Mutating a minibinder against a DUF7674 protein

The target is a DUF7674 domain-containing protein from Dehalogenimonas etheniformans.

Target sequence: MTYSEVISNFLISFPEFIEKAKLEETWWNPEKGDEPLLGVFFEDVVFPQMLESIKNKQNPELVKRLFEYFEDLIKAPVPFIREELRTSIMEAFGNDKIILRKARDLMGPESIKLSHEAEKSLGRE

Starting binder sequence: NFTREKIKELLEELDEIQKDLEEIKKSDDPAIRKEAKIILNNLEKARPKILPIFEKYKDEYEEFSREELRELYRGIRIKKYYRPLKKYIAKQ

In silico complex, binder last:
Amino acid sequence: MTYSEVISNFLISFPEFIEKAKLEETWWNPEKGDEPLLGVFFEDVVFPQMLESIKNKQNPELVKRLFEYFEDLIKAPVPFIREELRTSIMEAFGNDKIILRKARDLMGPESIKLSHEAEKSLGRE
Amino acid sequence: NFTREKIKELLEELDEIQKDLEEIKKSDDPAIRKEAKIILNNLEKARPKILPIFEKYKDEYEEFSREELRELYRGIRIKKYYRPLKKYIAKQ
Repeated sequence: MTYSEVISNFLISFPEFIEKAKLEETWWNPEKGDEPLLGVFFEDVVFPQMLESIKNKQNPELVKRLFEYFEDLIKAPVPFIREELRTSIMEAFGNDKIILRKARDLMGPESIKLSHEAEKSLGRE
Repeated sequence: NFTREKIKELLEELDEIQKDLEEIKKSDDPAIRKEAKIILNNLEKARPKILPIFEKYKDEYEEFSREELRELYRGIRIKKYYRPLKKYIAKQ
């Protein structure tokens, strides 16, 4: 799977995010052939649902599937993916220590390693 | 928050990033070329929208409109996601 295929692969696996991905006020538009920044896609389309679900203890099956998907993606031979996920999802979880702890309970081993790398790179650990 | 000085620094950083991306897009690695072109395309759309904000508020500025803040944050995100590309190149 190439880097440019990650967004479409994600939407095939999680079609419930297709409507969110069509946000009118984005500075990118997949339907017009624009290629969004992958990290922006994860931050704007995916992370808000993960955050809401963790905070409100809602949609635990979806959250589990999302963390499993990211764990597999970190292990895949996709250019940039590890650095993109560290910079987007992992940094975002670290913005709140309570959320970070709860998120780490749902992370697999590679996700946990990447989360610690993100916190160290930002001087939070 | 954004000050006039921080917007100037952002514009200067985006100019430096643009120069770097013009060289990176010539890479013999197709993944690096493609990512550089994606970031460059986003930068070329964002910078013309940020420059008028800096020019409009030369002396005094306390509040940006919601749309102005969105464009300024676009610039910040371009800078943010330039870093993963640089780290990947450094690892080779």

All structures and outcomes here are computed predictions, and none has been measured in an experiment.

The first step mutates lysine 45 to histidine in the binder's second helix and leucine 85 to valine in its third. Lys45 forms a salt bridge with target Asp34, and Leu85 rests against target Phe80. The pair is predicted to be strongly deleterious, so the starting design remains the current lead. No reliable binding pose emerges. Histidine is mostly uncharged and valine is shorter than leucine, so either contact could suffer.

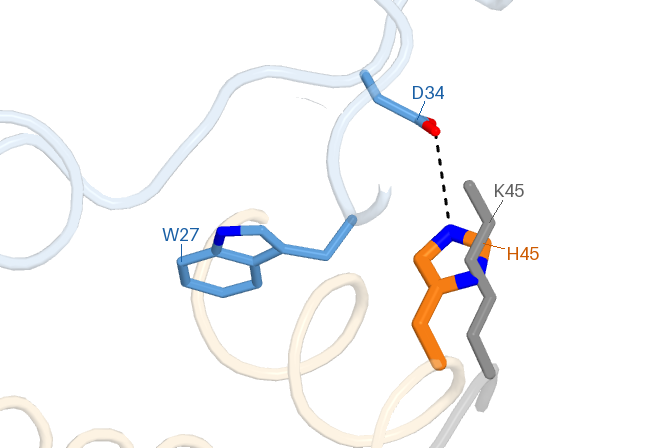
Lysine 45 to histidine near target Trp27 and Asp34, with the old side chain gray, the new one orange and target residues blue. The close-ups each come from a single predicted structure, whose polar contacts are dashed; the discussion ignores those that don't recur across predictions.

The next step changes alanine 31 to valine, isoleucine 38 to aspartate and tyrosine 81 to glutamine. Ala31 touches target Pro79 and Phe80, and Ile38 touches target Glu35. Tyr81, on the third helix, lies across target Gly39, Val40, Glu84, Thr87 and Ser88 and hydrogen bonds to Glu43. A large predicted loss rules the set out. The binder cannot be placed with confidence. Removing the well-packed ring and adding an acid near target Glu35 are both plausible causes.

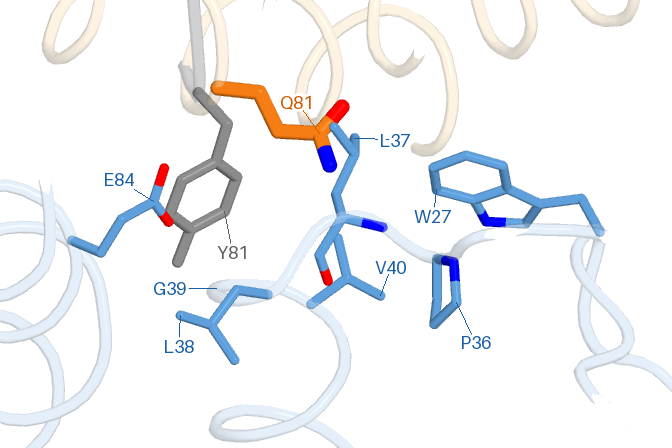
Tyrosine 81 to glutamine near target Gly39, Val40 and Glu84, with the variant overlaid on the earlier pose.

Alanine 31 to methionine is combined with arginine 77 to glutamate and lysine 80 to arginine. Ala31 sits by target Pro79 and Phe80. On the third helix, Arg77 pairs with target Glu43 and Asp44, while Lys80 pairs with Glu43 and contacts Thr87. This variant is predicted to bind far more weakly and is discarded. Its pose is uncertain. Placing glutamate opposite acidic residues is the likeliest problem, though the other mutations may contribute.

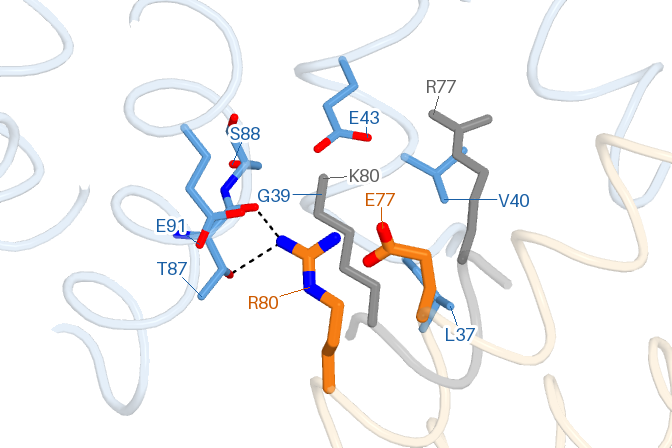
Arginine 77 to glutamate and lysine 80 to arginine near target Val40, Glu43 and Thr87.

Asparagine 42 to histidine alters a second-helix residue that lies against target Trp27 and Leu37. The mutation is predicted to be beneficial, and the variant becomes the current lead. His42 keeps those contacts and adds a hydrogen bond to the backbone of target Glu35. Its ring probably suits a spot that offers both nonpolar surface and a polar loop backbone.

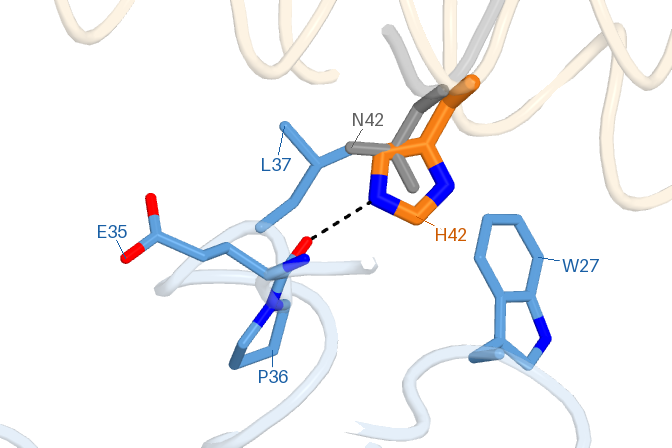
Asparagine 42 to histidine beside target Trp27, Glu35 and Leu37.

Glutamate 35 to aspartate shortens a side chain on the same helix. The binder's Glu35 hydrogen bonds to target Tyr3, touches Phe80 and sits near the like-charged Glu84. The predicted loss is large, and the mutation is dropped. The model finds no dependable pose. Aspartate may retain the unfavorable charge while lacking the reach to contact the aromatic rings.

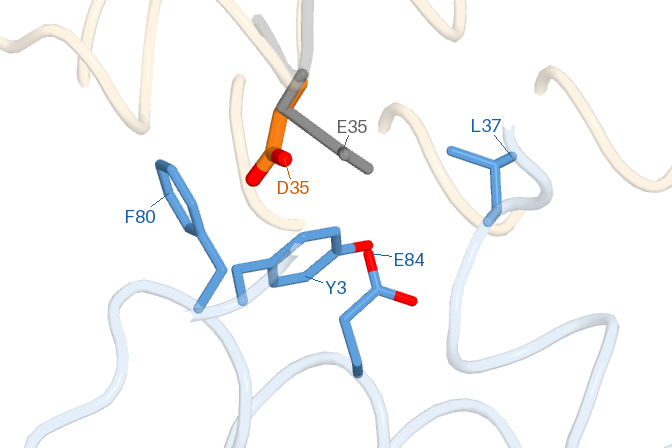
Glutamate 35 to aspartate among target Tyr3, Phe80 and Glu84.

The following step pairs glutamate 35 to tyrosine with arginine 77 to lysine. The glutamate lies among target Tyr3, Phe80 and Glu84, and the arginine contacts target Trp27, Val40, Glu43 and Asp44. The result is a predicted gain, and both mutations enter the current lead. Tyr35 packs against target Tyr3, Leu37, Phe80 and Glu84 and hydrogen bonds to Glu84, while Lys77 preserves arginine's contacts. Trading repulsion for ring packing is an attractive explanation, but this step alone cannot apportion credit.

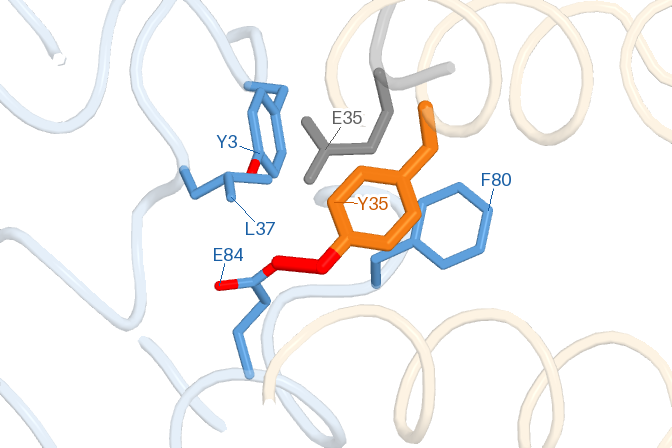
Glutamate 35 to tyrosine among target Tyr3, Leu37, Phe80 and Glu84.

Isoleucine 38 to leucine reshapes a second-helix side chain now touching target Tyr3, Glu35 and Leu37. It is predicted to be neutral and is not adopted. Leucine meets the same residues, suggesting that branching matters little here.

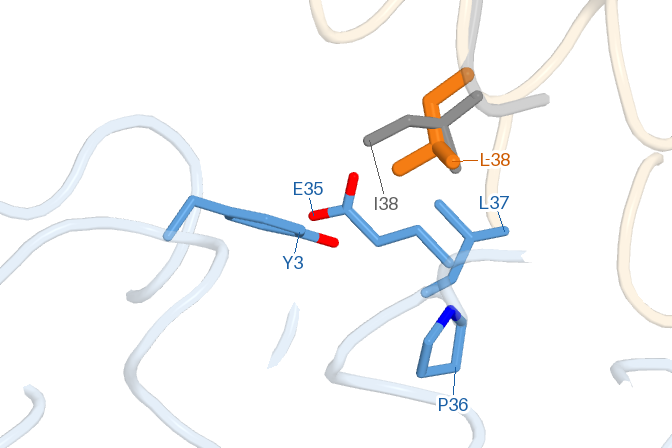
Isoleucine 38 to leucine near target Tyr3, Glu35 and Leu37.

Histidine 42 to arginine replaces the ring that contacts target Trp27, Leu37 and the Glu35 backbone. Binding is predicted to weaken, so histidine stays. Arg42 keeps Trp27 and the backbone hydrogen bond but loses Leu37, and the binder's Ile38 leaves target Tyr3. A long, charged chain seems to fit this spot less snugly, even on an acidic target.

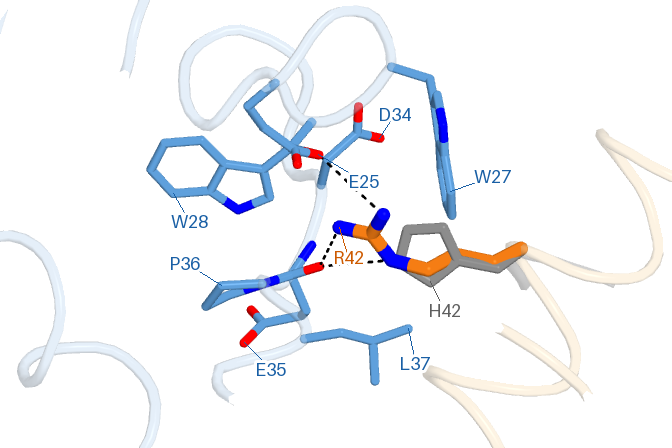
Histidine 42 to arginine near target Trp27, Glu35 and Leu37.

Next come tyrosine 35 to glutamine and tyrosine 88 to lysine. Both rings touch target Phe80, from the second and third helices respectively, and Tyr35 also reaches Tyr3, Leu37 and Glu84. The combination is predicted to be highly deleterious and is set aside. Neither new residue holds a stable contact, the pose shifts, and the binder's His42 and Lys77 lose packing. The rings probably help seat the binder, although their separate roles are unresolved.

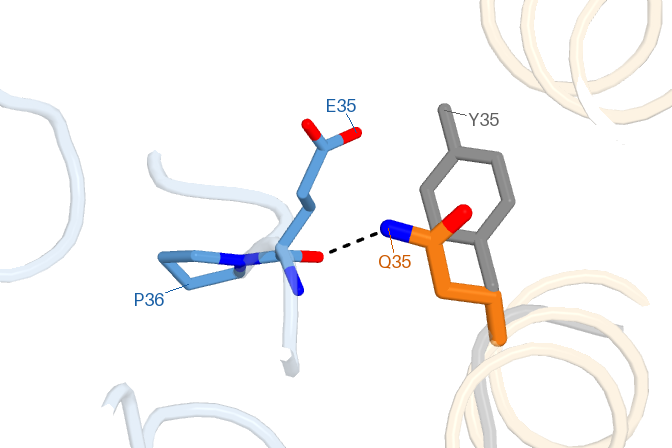
Tyrosine 35 to glutamine with target Glu35 and Pro36, the old binder overlaid on the new pose.

Lysine 77 to phenylalanine is tried with lysine 91 to arginine. Lys77 packs against target Trp27 and Val40 and pairs with Glu43 and Asp44. Lys91, at the end of the third helix, pairs with target Glu83 near Arg82. A predicted loss leaves the current lead unchanged. Phe77 retains the packing but cannot form salt bridges, whereas Arg91 behaves like lysine. The missing charge at 77 is therefore the likelier cause.

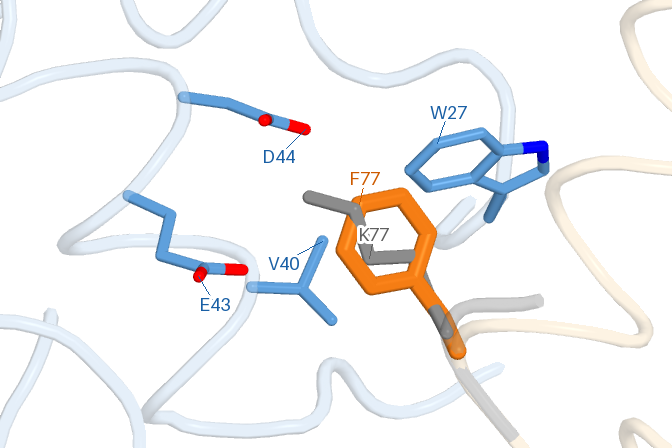
Lysine 77 to phenylalanine near target Trp27, Val40, Glu43 and Asp44.

Another step makes alanine 31 to valine, tyrosine 35 to leucine and lysine 91 to isoleucine. Ala31 and Tyr35 belong to the cluster around target Phe80, and Lys91 pairs with target Glu83. The variant is predicted to bind much more weakly and is rejected. Val31 touches only Pro79, Leu35 keeps Tyr3 and Phe80 but loses Leu37 and Glu84, and Ile91 makes no lasting contact. These nonpolar replacements apparently cannot make up for the lost packing and polar interactions.

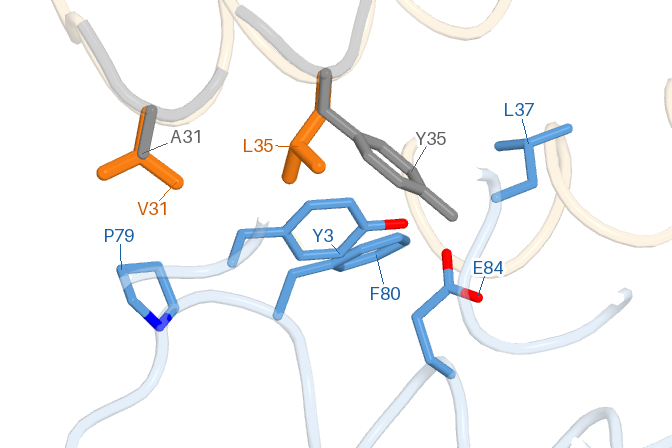
Tyrosine 35 to leucine and alanine 31 to valine near target Tyr3, Pro79, Phe80 and Glu84.

Tyrosine 35 to glutamate restores the original residue where the ring meets target Tyr3, Leu37, Phe80 and Glu84. The reversion is predicted to be deleterious, so tyrosine is retained. Glutamate still contacts Tyr3 and Phe80, but loses Leu37 and again puts a negative charge near Glu84. Because Lys77 stays in place, this step shows that tyrosine itself contributes to the predicted gain.

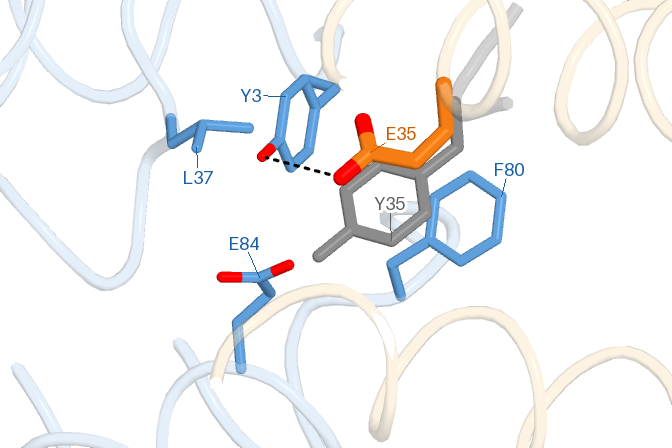
Tyrosine 35 to glutamate among target Tyr3, Leu37, Phe80 and Glu84.

Isoleucine 32 to methionine accompanies histidine 42 to asparagine, both on the second helix. Ile32 touches target Phe80, and His42 contacts target Trp27, Leu37 and the Glu35 backbone. Predicted binding is weaker, and neither is kept. Met32 only grazes Phe80, while Asn42 holds Leu37 alone. This agrees with the earlier preference for histidine, though methionine may share responsibility.

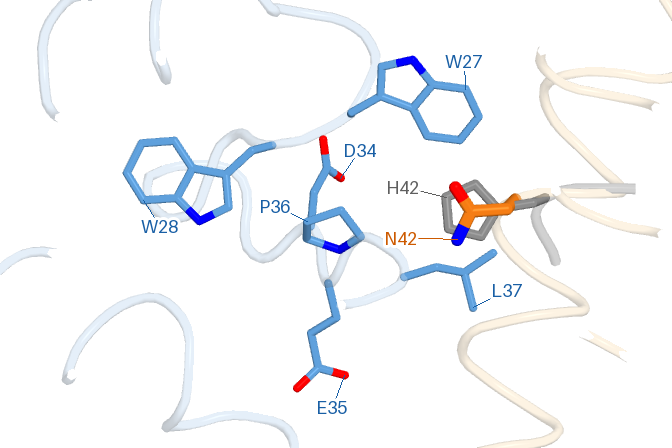
Histidine 42 to asparagine near target Trp27, Glu35 and Leu37.

The next mutations are asparagine 41 to methionine and arginine 83 to histidine. Asn41, on the second helix, hydrogen bonds to target Asp34, and Arg83, on the third, pairs with target Glu91. They give a large predicted loss and are discarded. Met41 lies against target Asp34 and Glu35 without the hydrogen bond, His83 has no steady partner, and the binder's Tyr81 loses its bond to target Glu43. Giving up polar contacts with these acids is the probable cost.

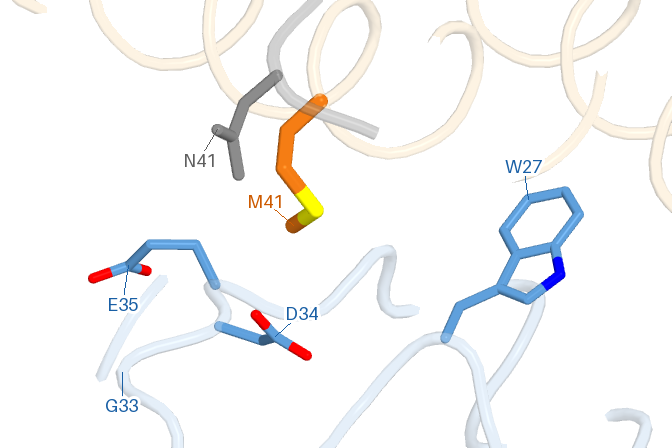
Asparagine 41 to methionine near target Gly33, Asp34 and Glu35.

Isoleucine 38 to asparagine puts a polar group where the binder touches target Tyr3, Glu35 and Leu37. The predicted effect is neutral, and isoleucine stays. Asn38 gives up Tyr3 and Leu37 but hydrogen bonds to the backbone of target Glu35 and Pro36. The new bonds may offset the lost packing.

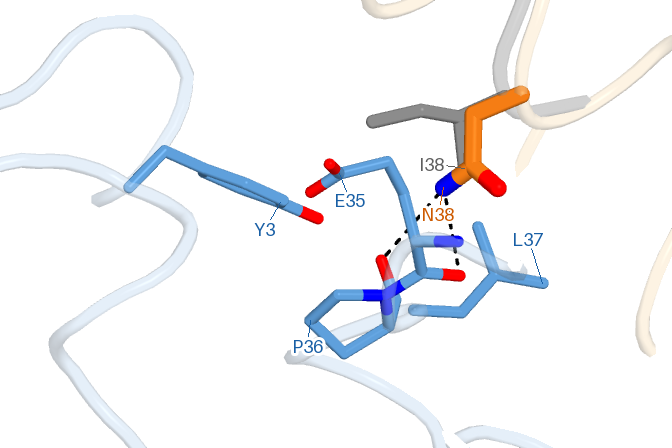
Isoleucine 38 to asparagine near target Tyr3, Glu35, Pro36 and Leu37.

Lysine 34 to asparagine is then joined with isoleucine 38 to leucine. Lys34, on the second helix, hydrogen bonds to target Ser4 and pairs with target Glu35, while Ile38 touches target Tyr3, Glu35 and Leu37. Predicted binding is about the same, so the current lead stands. Asn34 makes no persistent contact, and Leu38 keeps the packing and adds Pro36. Since leucine alone is neutral, Lys34's contacts seem dispensable, perhaps because they are exposed to water.

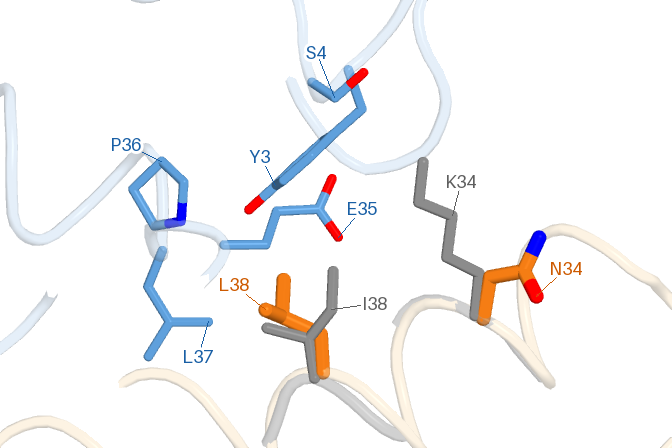
Isoleucine 38 to leucine and lysine 34 to asparagine near target Tyr3, Ser4, Glu35 and Leu37.

The next step combines isoleucine 39 to leucine, proline 84 to methionine and lysine 87 to arginine. Ile39, on the second helix, only brushes target Leu37. On the third, Pro84 touches target Glu83 and Thr87, and Lys87 touches Glu83 near Arg86. The variant is predicted to bind more tightly and becomes the current lead. Leu39 settles against target Leu37, and Met84 extends its packing to target Phe80 and Glu84. Arg87 loses Glu83 and remains near the like-charged Arg86. Fuller packing, and perhaps a steadier helix without proline, may explain the gain, but no mutation is tested alone.

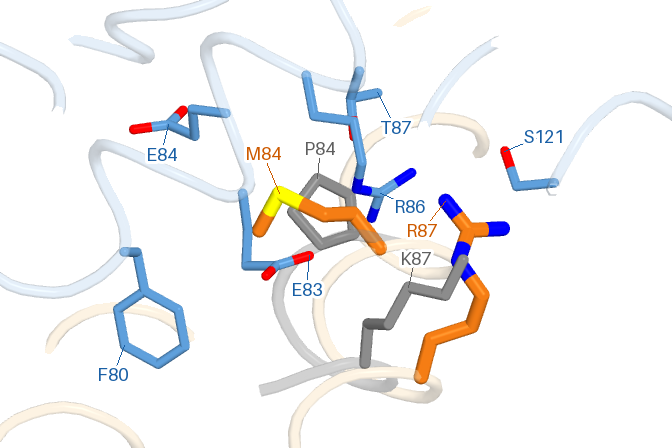
Proline 84 to methionine and lysine 87 to arginine near target Phe80, Glu83, Arg86 and Thr87.

This variant is the best design overall, with a confidently modelled interface and a large predicted gain over the start. It carries forward Tyr35, Leu39, His42, Lys77, Met84 and Arg87.

Final binder sequence: NFTREKIKELLEELDEIQKDLEEIKKSDDPAIRKYAKILLNHLEKARPKILPIFEKYKDEYEEFSREELRELYRGIKIKKYYRMLKRYIAKQ

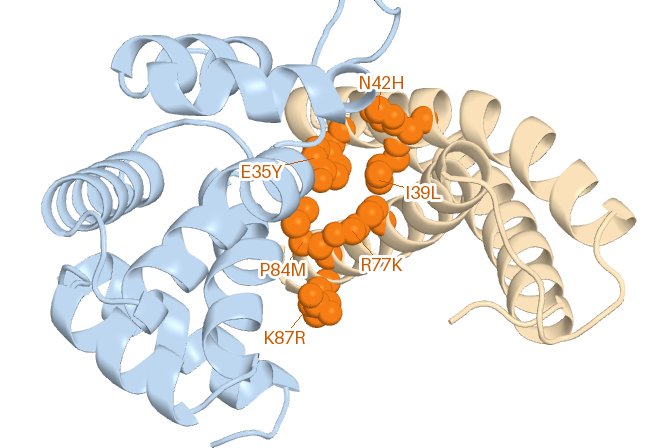
The final complex, with the target pale blue, the binder pale orange and side chains that differ from the start as orange spheres.

The predictions favor a binder that covers this target's exposed nonpolar residues while offering positive charges or hydrogen bond donors to its acids. The clearest preferences are tyrosine at binder position 35, between target Tyr3, Phe80 and Glu84, and histidine at 42, against target Trp27, Leu37 and the loop backbone. Evidence from combined mutations also favors nonpolar side chains at 39 by target Leu37 and at 84 and 85 by target Phe80, along with Tyr88 beside Phe80 and Tyr81 across target Gly39, Val40 and Thr87.

Around that packing, the predictions support keeping positive residues at binder positions 77 and 80 for target Glu43 and Asp44, and Asn41 and Lys45 for target Asp34. Arg83 also appears worth keeping. Position 34 tolerates asparagine, and 38 accepts leucine or asparagine. The predictions disfavor an acid at 35, especially the short aspartate, arginine at 42, and combinations that remove the interface tyrosines or the positive charge at 77.